# A Three-Helix Minibinder on a Bacterial RNA Polymerase: A Study in Recognition

The target is RNA polymerase from Bacillales, the enzyme that copies DNA into RNA; the sequence shown may be one domain of it.

Target sequence: MDVIGRLKQKDEAALQWIMRQFGDELLRTAFLLLRDRYDAEEAVQDSFIQAFRHIEQLQDESKLRNWLIRIVVNRCRMKQRAWSWRRFLPSPRMEEMMGGFPTPGPEEKLLTKWRNEGLSQAIHRLKYIYRESITLYYFNEMSVSDIAGYLQLSENTVKARLARGRQQLQQMLEQEELDAKNRTAFD

The starting design was a minibinder of 67 residues.

Starting design: MAETFRRIQEADRENPDSDAPLLAALDLAIQIDVALEEEPDPGSERARSLRRLRREVLRFIRDWKRR

Co-folded model of the target and the binder:
Amino acid sequence: MDVIGRLKQKDEAALQWIMRQFGDELLRTAFLLLRDRYDAEEAVQDSFIQAFRHIEQLQDESKLRNWLIRIVVNRCRMKQRAWSWRRFLPSPRMEEMMGGFPTPGPEEKLLTKWRNEGLSQAIHRLKYIYRESITLYYFNEMSVSDIAGYLQLSENTVKARLARGRQQLQQMLEQEELDAKNRTAFD
Amino acid sequence: MAETFRRIQEADRENPDSDAPLLAALDLAIQIDVALEEEPDPGSERARSLRRLRREVLRFIRDWKRR
């Protein structure tokens, strides 16, 4: 019996298997979109709960991965809206400063390492619409056509968001490189 | 850029538990696409070389994620 059939029977072992197979990709996706480690972990947990409750909507096992990615992206959108309305989240700099906490489990270690990388910091500075398109295209390997269908946008809009996001990221990374050179020279 | 990719692959082989090569490969893929957008002749040898490298970098990212 395939994993989809077992999930439709509410088999918790099949859910655990799916979490092991896709959990890291979903967590990395959520972290790139949300900045906050705890929000990313919560979005992933919520996404697997939603997947378990709604697996009957999925008819084709080959679409399981993209279906899970869609669920986590929707959860991230909800958290992004709530974040902007409720209060300030810690800045990317504050998260960087807090990266020295005791070594957590594998998922926390992964997100701490990604938080310290210049690309993830630059992605977090993008407006959400660019951050989303960049993440789906480069990290999740979705085609422009898939992204357009998923986000209900024209392909030209997705291409424009990707082009704008790429240019902004390159400018941010060039500025970070210049700032690092100035710090080294000052020290 | 081809030298940068070779160094990414070497770093990945030396420490397969590290995510740093994945993030470097994502950054390189973005740099290649920016360079392609700036290339005035899409049929030039430079553009063809960039597209070949792009395919290799994207395949590396895909294969990395399947581990």

The structures and binding effects described here are all computed estimates, and only experiment could confirm them.

In the starting model, the binder met the target through its second and third helices. At one end of helix 2, binder D19 formed a salt bridge with target R28. Further along, L22, L26, A29 and I30 lay against target F139 and Y138, a greasy, aromatic patch. D33 hydrogen-bonded to Y138, V34 rested on R166 and Q170, and E37 paired with R166. From helix 3, R54 reached Y137, W64 covered R28, and K65 sat among E25, F139 and E141. The site is thus mixed: an apolar center with charged residues around it.

Each candidate below carried one or two edits to the reference, meaning the best design up to that point. A candidate predicted to bind better became the new reference.

## 1. L22I

Here L22I was examined, and binding to the target was predicted to be greatly diminished by it. L22, on helix 2, had rested against target F139. With isoleucine there, the modelling gave no trustworthy placement of the binder, so no new contacts can be described. Leucine and isoleucine are equally greasy and equal in size, so the difference presumably lies in shape, though the contacts cannot show how. The reference stayed as it was.

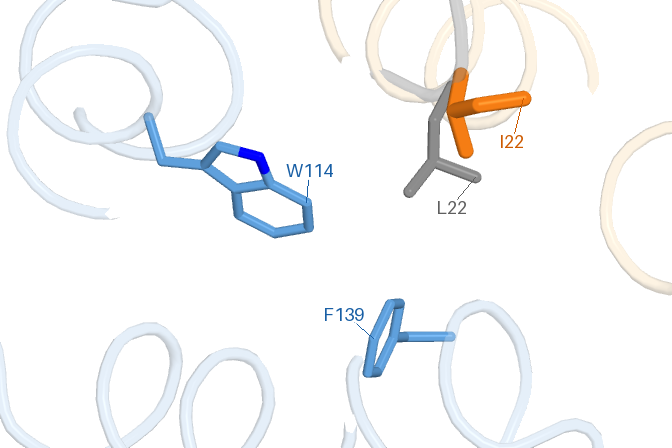
L22I on binder helix 2, with the old side chain in gray, the new one in orange and target residues W114 and F139 in blue; the variant is laid onto the earlier design's pose. Here and below, any dashes link polar atoms that lie close in one sampled model; the description keeps to bonds found in a majority of the models.

## 2. E37R and R54L

Once E37R and R54L were made together, the binder was predicted to grip the target far more loosely than the reference did. On helix 2, E37 had formed a salt bridge with target R166 and a hydrogen bond to Q167. On helix 3, R54 had hydrogen-bonded to Y137. The candidate had no reliable modelled pose. Arginine at 37 would probably repel R166, its former partner, while leucine at 54 cannot make a side-chain hydrogen bond to Y137. The pair was tested only together, so the loss cannot be divided between them. The reference was kept.

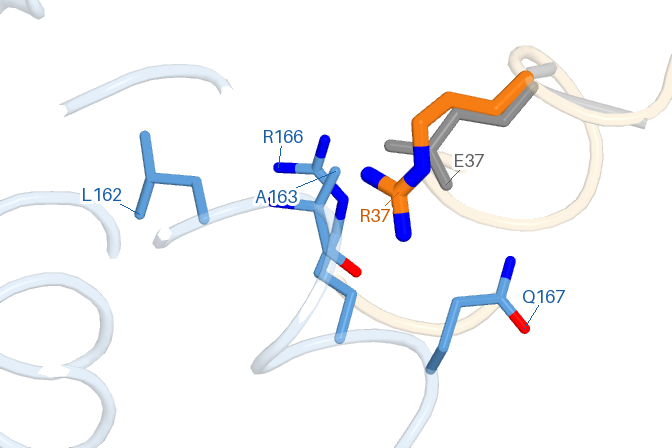
E37R on binder helix 2, with target residues L162, A163, R166 and Q167; the variant is laid onto the earlier design's pose.

## 3. L23I and K65F

L23I and K65F, taken together, were likely a serious setback, according to the prediction. L23 on helix 2 had made only slight contact with target L119. K65 on helix 3 was far busier: it paired with E25 and E141, hydrogen-bonded to the backbone of F139 and lay against all three, despite having the like-charged R65 nearby. No dependable pose emerged for the candidate. Phenylalanine carries no charge to answer the two acids, which may account for much of the loss, but the share due to L23I is unknown. The reference did not change.

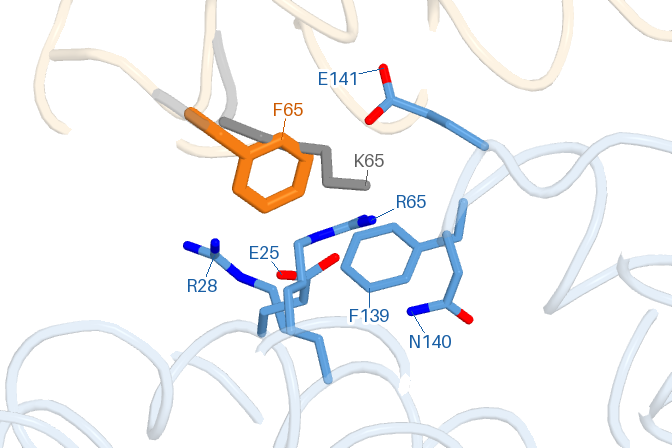
K65F on binder helix 3, with target residues E25, R28, R65, F139, N140 and E141; the variant is laid onto the earlier design's pose.

## 4. D27L

D27L on the binder: predicted binding up versus the reference. D27, on helix 2, had only grazed target L119 and L173, two greasy residues that offer an acid nothing to pair with. Leucine at the same place lay against I123. The likely reason is simple: an apolar side chain suits apolar neighbors better than a charged one does. This candidate became the new reference, so L27 was carried forward.

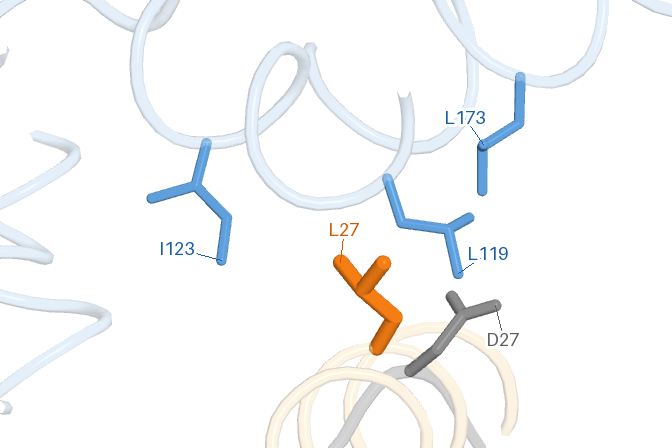
D27L on binder helix 2, with target residues L119, I123 and L173.

## 5. L22Q

All told, the L22Q variant was predicted to bind the target more weakly. The edit returned to position 22 on helix 2, where leucine lay against target F139. Glutamine still touched F139, so the contact was kept in name while its character changed. A polar side chain probably gains less than a greasy one from resting on an aromatic ring. The reference, with L22, stood.

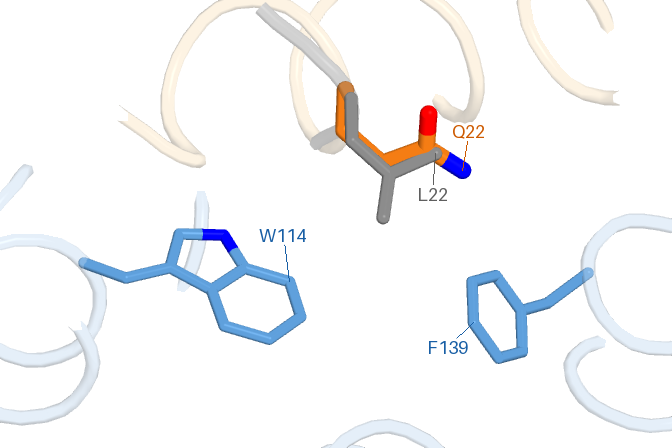
L22Q on binder helix 2, with target residues W114 and F139.

## 6. A20E

Here A20E was examined, and binding to the target was predicted to be essentially unaffected by it. A20, near the start of helix 2, had no steady contact with the target. Glutamate there gained a hydrogen bond to target S120, while K65, away on helix 3, no longer rested against E141. The new bond and the lost contact may have roughly offset each other. The edit was not carried forward.

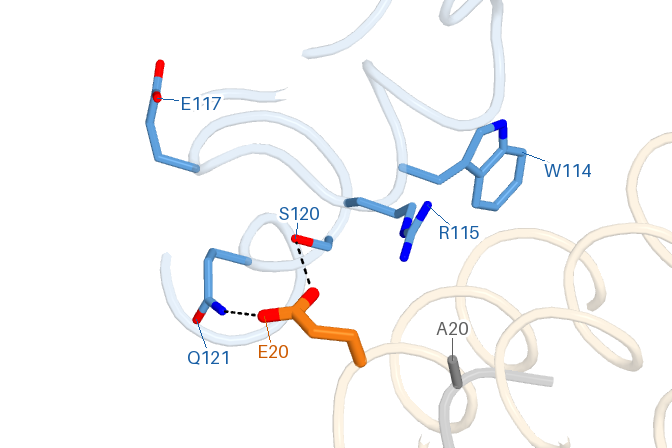
A20E on binder helix 2, with target residues W114, R115, E117, S120 and Q121.

## 7. D19V

Once D19V was made, the binder was predicted to grip the target far more loosely than the reference did. D19, on helix 2, had lain against target R28 and formed a salt bridge with it. Valine merely brushed R28 and E108. It has no charge to offer an arginine, and the loss of that pairing is the probable cause. The reference kept its aspartate.

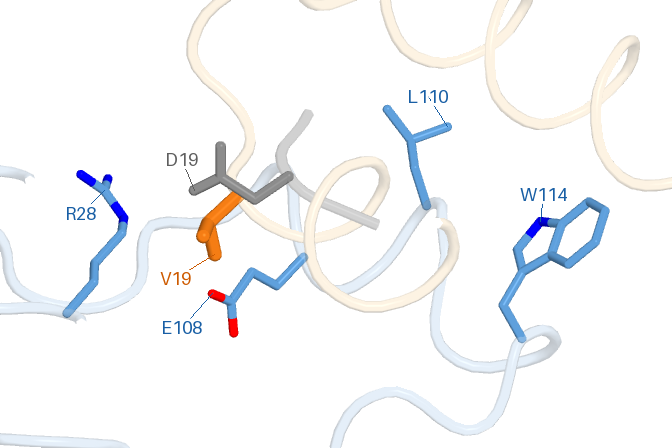
D19V on binder helix 2, with target residues R28, E108, L110 and W114.

## 8. L23M

L23M was likely an improvement, by the model's estimate. In the reference, L23 on helix 2 lay against target L119 and S120. Methionine kept L119, gave up S120 and reached L32 instead. A longer, flexible and still greasy side chain plausibly suits this spot because it can extend to a second apolar residue. The candidate became the reference, now carrying M23 as well as L27.

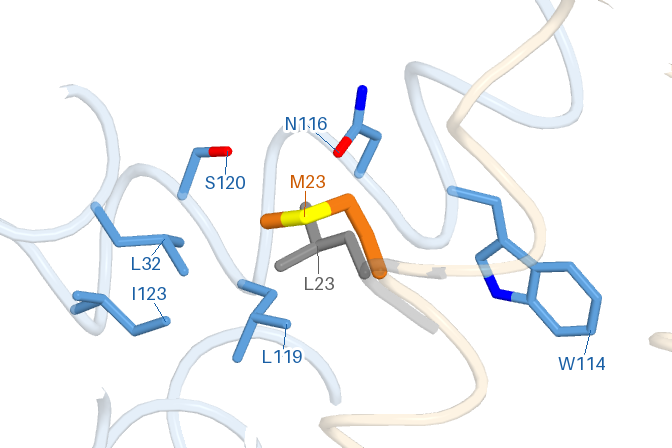
L23M on binder helix 2, with target residues L32, W114, N116, L119, S120 and I123.

## 9. E14V

E14V on the binder: predicted binding flat versus the reference. E14, on helix 1, sat close to target E107, an acid near an acid. Valine removed that unfavorable pairing but made no steady contact of its own. The repulsion was perhaps too weak to matter much, since relieving it brought no predicted gain. The reference remained in place.

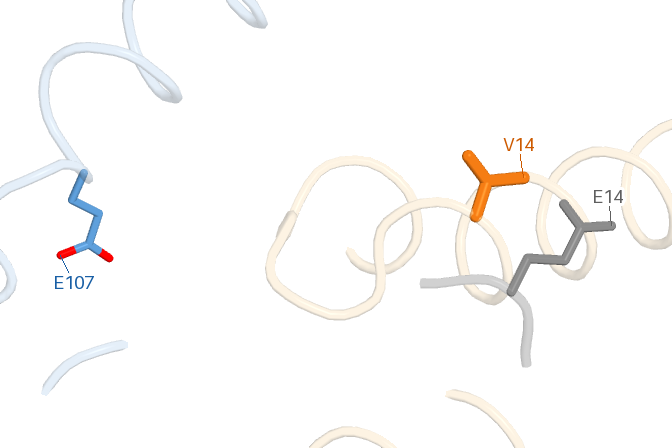
E14V on binder helix 1, with target residue E107.

## 10. V34I and L58M

All told, the variant with V34I and L58M was predicted to bind the target more strongly. At position 34 on helix 2, valine and isoleucine both lay against target R166 and Q170, so the contact list did not change. At position 58 on helix 3, leucine had barely met E141, whereas methionine rested on both Y138 and E141. K65 lost its packing against E141. Both new side chains are greasy and at least as long as the old ones, which may have helped them cover the surface, but the gain belongs to the pair. I34 and M58 were both carried into the new reference.

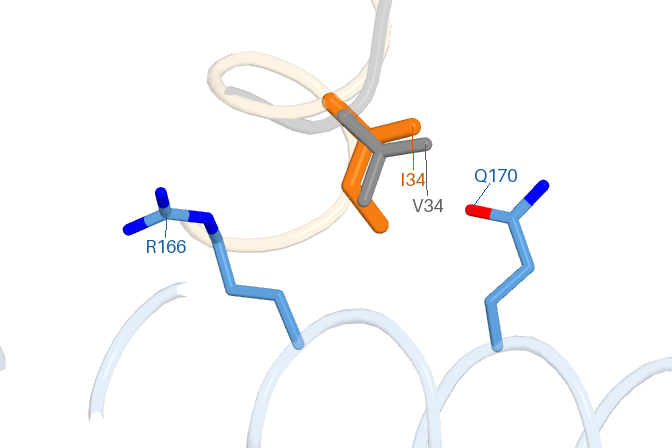
V34I on binder helix 2, with target residues R166 and Q170.

## 11. T4I and W64F

Here T4I and W64F were examined together, and binding to the target was predicted to be enhanced by them. T4, on helix 1, had no steady contact; isoleucine lay against target W114. On helix 3, W64 had rested on R28 and F139, while F64 kept R28, gave up F139 and formed a hydrogen bond from its own backbone to R28.

The whole pose shifted as well. L27 gained W114 and A122 but left L173, and K65 exchanged its salt bridge with E25 for a backbone-to-backbone hydrogen bond with the same residue. D19 no longer lay against R28. A greasy residue meeting W114 is a plausible source of the gain, but neither edit can be credited alone. The candidate became the reference, with I4 and F64 in place.

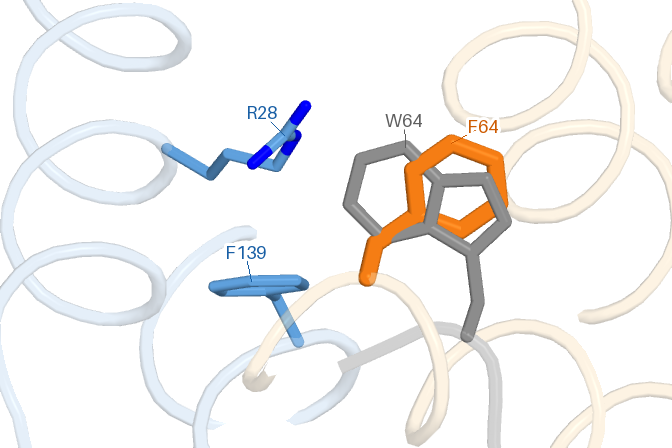
W64F on binder helix 3, with target residues R28 and F139.

## 12. F64I

Once F64I was made, the binder was predicted to grip the target more loosely than the reference did. F64, on helix 3, had lain against target R28 and hydrogen-bonded to it through its backbone. Isoleucine scarcely touched R28, and that bond was gone. Nearby, K65 lost its backbone bond with E25 and its packing on N140, and the backbone of R67 let go of D24. The flat aromatic ring probably covers the arginine better than a branched aliphatic chain does. F64 stayed in the reference.

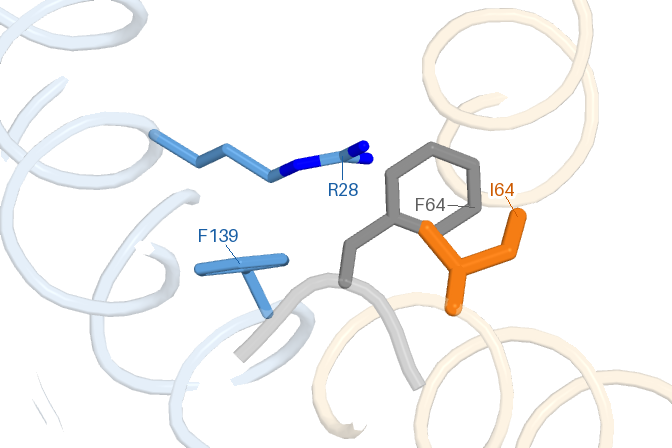
F64I on binder helix 3, with target residues R28 and F139.

## 13. M23Y and I34T

M23Y and I34T, made together, were likely a setback, the prediction indicated. In the reference, M23 on helix 2 lay against target L32, S120, I123 and H124. Tyrosine kept L32 and S120, added F31, and lost I123 and H124. Further along the helix, I34 had covered R166 and Q170, but threonine only skimmed R166. D19 also lost a salt bridge with R37, and L27 lost W114. Threonine is smaller and more polar than isoleucine, which may explain the thinner contact at 34, though the two edits cannot be separated. Neither was kept.

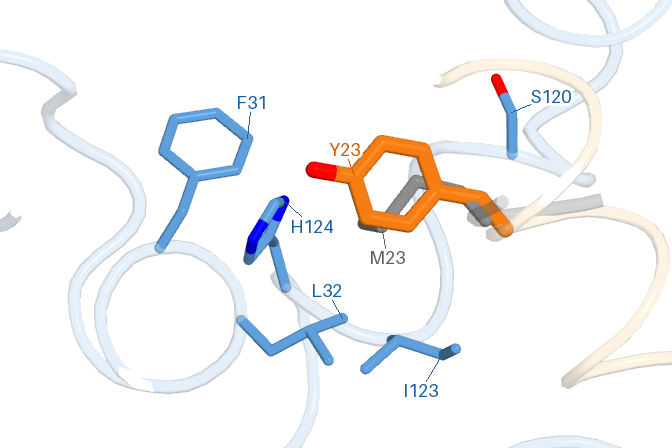
M23Y on binder helix 2, with target residues F31, L32, S120, I123 and H124.

## 14. I34A and R66V

I34A and R66V on the binder: predicted binding far down versus the reference. On helix 2, I34 had lain against target R166 and Q170, and alanine held neither. On helix 3, R66 had only grazed D24, and valine made no steady contact. Elsewhere, L27 lost W114, K65 lost its backbone bond with E25, and the backbone of R67 lost D24. Alanine is probably too short to cover the ground that isoleucine did, but R66V may have contributed. The reference was unchanged.

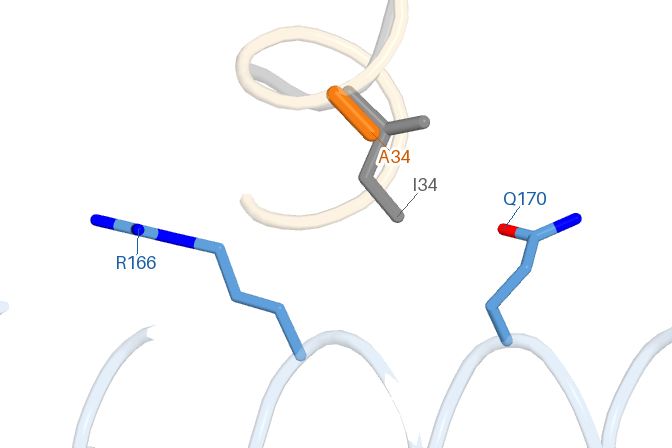
I34A on binder helix 2, with target residues R166 and Q170.

## 15. I30V and K65D

All told, the variant with I30V and K65D was predicted to bind the target more weakly. I30, on helix 2, had touched target I134, Y138, R166 and L169; the smaller valine lost only I134. At position 65 on helix 3, lysine had paired with E141 and hydrogen-bonded to the backbone of F139. Aspartate still lay against E25 and F139 but now sat as a like charge beside E25. M23 gained F31, R62 lost E141, and R67 lost its backbone bonds to D24 and R28. An acid among acids is the likelier culprit, but no candidate tested either edit alone. The reference kept I30 and K65.

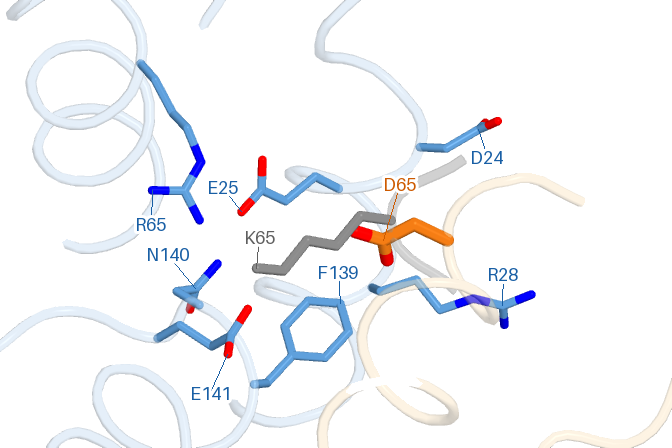
K65D on binder helix 3, with target residues D24, E25, R28, R65, F139, N140 and E141.

## 16. L26F

Here L26F was examined, and binding to the target was predicted to be greatly diminished by it. L26, in the middle of helix 2, had lain against target L32, I123, Y138 and F139. Phenylalanine kept all four and added L119 and I134, yet the pose shifted. D33 gained R166, R54 regained Y137 and K65 regained its salt bridge with E25, while D19 lost R37, M23 lost L32 and L27 lost A122. The local contacts do not explain so large a loss. The bulkier ring may have displaced its neighbors. L26 was retained.

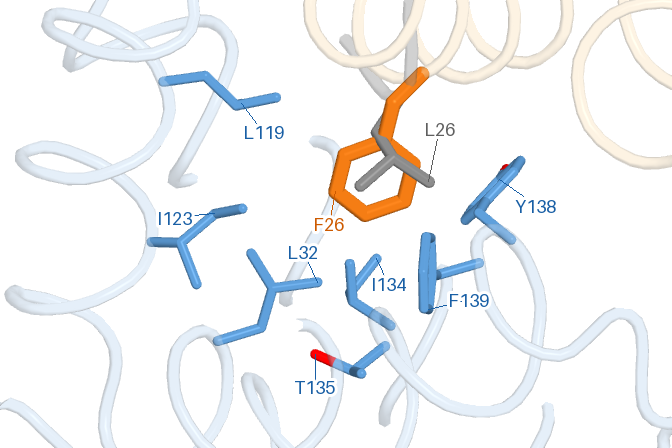
L26F on binder helix 2, with target residues L32, L119, I123, I134, T135, Y138 and F139.

## 17. E3D and I61E

Once E3D and I61E were made, the binder was predicted to grip the target far more loosely than the reference did. Residue 3, on helix 1, had no steady contact as either acid. I61, on helix 3, had rested on target F139; glutamate left it and sat near the like-charged E141. The pose shifted: L22 lost F139, D19 lost R37 and M23 lost L32, while M23 gained L119, L27 gained L173 and D33 gained R166. Placing an acid close to E141 probably did much of the harm, though E3D was never tested alone. The reference held.

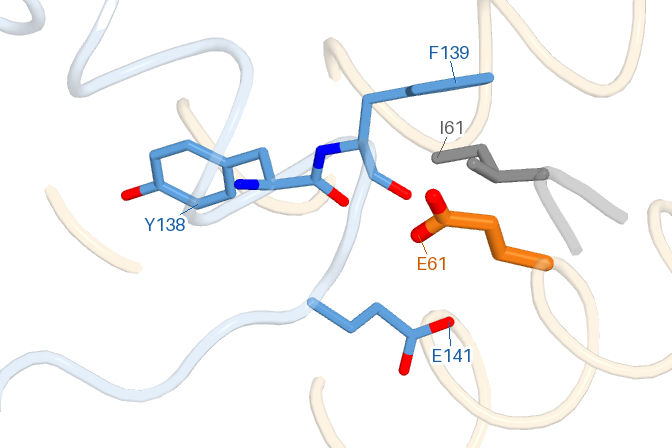
I61E on binder helix 3, with target residues Y138, F139 and E141.

## 18. D19Q and M58V

D19Q and M58V together were likely a serious setback, as the model saw it. D19, on helix 2, had formed salt bridges with target R28 and R37. Glutamine managed a hydrogen bond to R28 and lay against F31, but it carries no charge. On helix 3, M58 had rested on Y138 and E141, and the shorter valine barely met E141. L27 gained I123. The missing charge probably mattered, although the edit at 58 clouds the account. Neither edit was adopted.

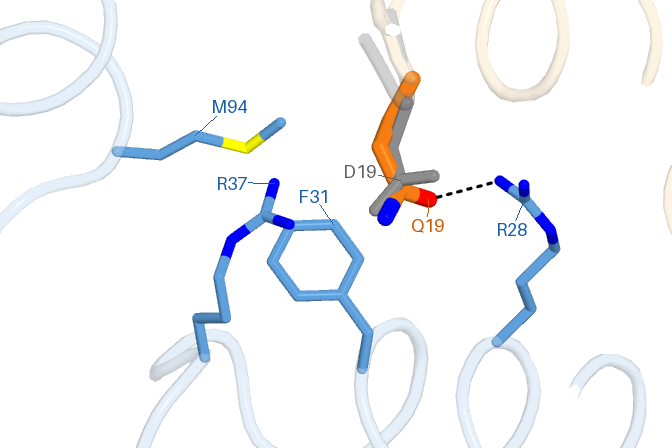
D19Q on binder helix 2, with target residues R28, F31, R37 and M94.

## The final design

The best design overall was the candidate that introduced T4I and W64F. It carried six changes from the start: T4I, L23M, D27L, V34I, L58M and W64F. Its predicted binding was far stronger than that of the starting design, and its modelled interface was confident.

Final design: MAEIFRRIQEADRENPDSDAPLMAALLLAIQIDIALEEEPDPGSERARSLRRLRREVMRFIRDFKRR

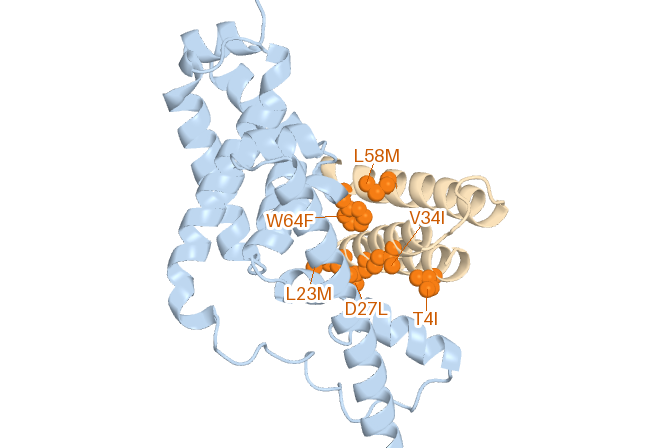
The whole final complex, with the target in pale blue, the binder in pale orange and the side chains that differ from the start shown as orange spheres.

## What this target wants from a binder

The predictions favor a greasy face on helix 2, set against the target's apolar and aromatic residues. Leucine was favored at 22, where both isoleucine and glutamine did worse, and at 26, where phenylalanine did much worse despite touching more. Leucine also served better than aspartate at 27. Methionine was favored over leucine at 23. At 34, isoleucine appeared in a successful pair, while threonine and alanine appeared in failing ones, which suggests that a sizeable apolar side chain is needed over R166 and Q170.

Charge matters at the edges. Position 19 seems to need an acid facing R28 and R37: valine alone was costly, and glutamine did no better in company with another edit. Position 65 appears to want lysine near E25 and E141, since phenylalanine and aspartate both fell short, each alongside a second edit.

On helix 3, phenylalanine at 64 was clearly preferred to isoleucine, but its advantage over tryptophan was never isolated. Methionine at 58 and isoleucine at 61 look useful, with the same reservation. On helix 1, isoleucine at 4 offers a contact with W114 whose separate worth is unknown.

The predictions advise against placing acids near E25 or E141, removing the charge at 19, or trimming the side chain at 34. They also caution that a longer list of contacts does not guarantee stronger predicted binding.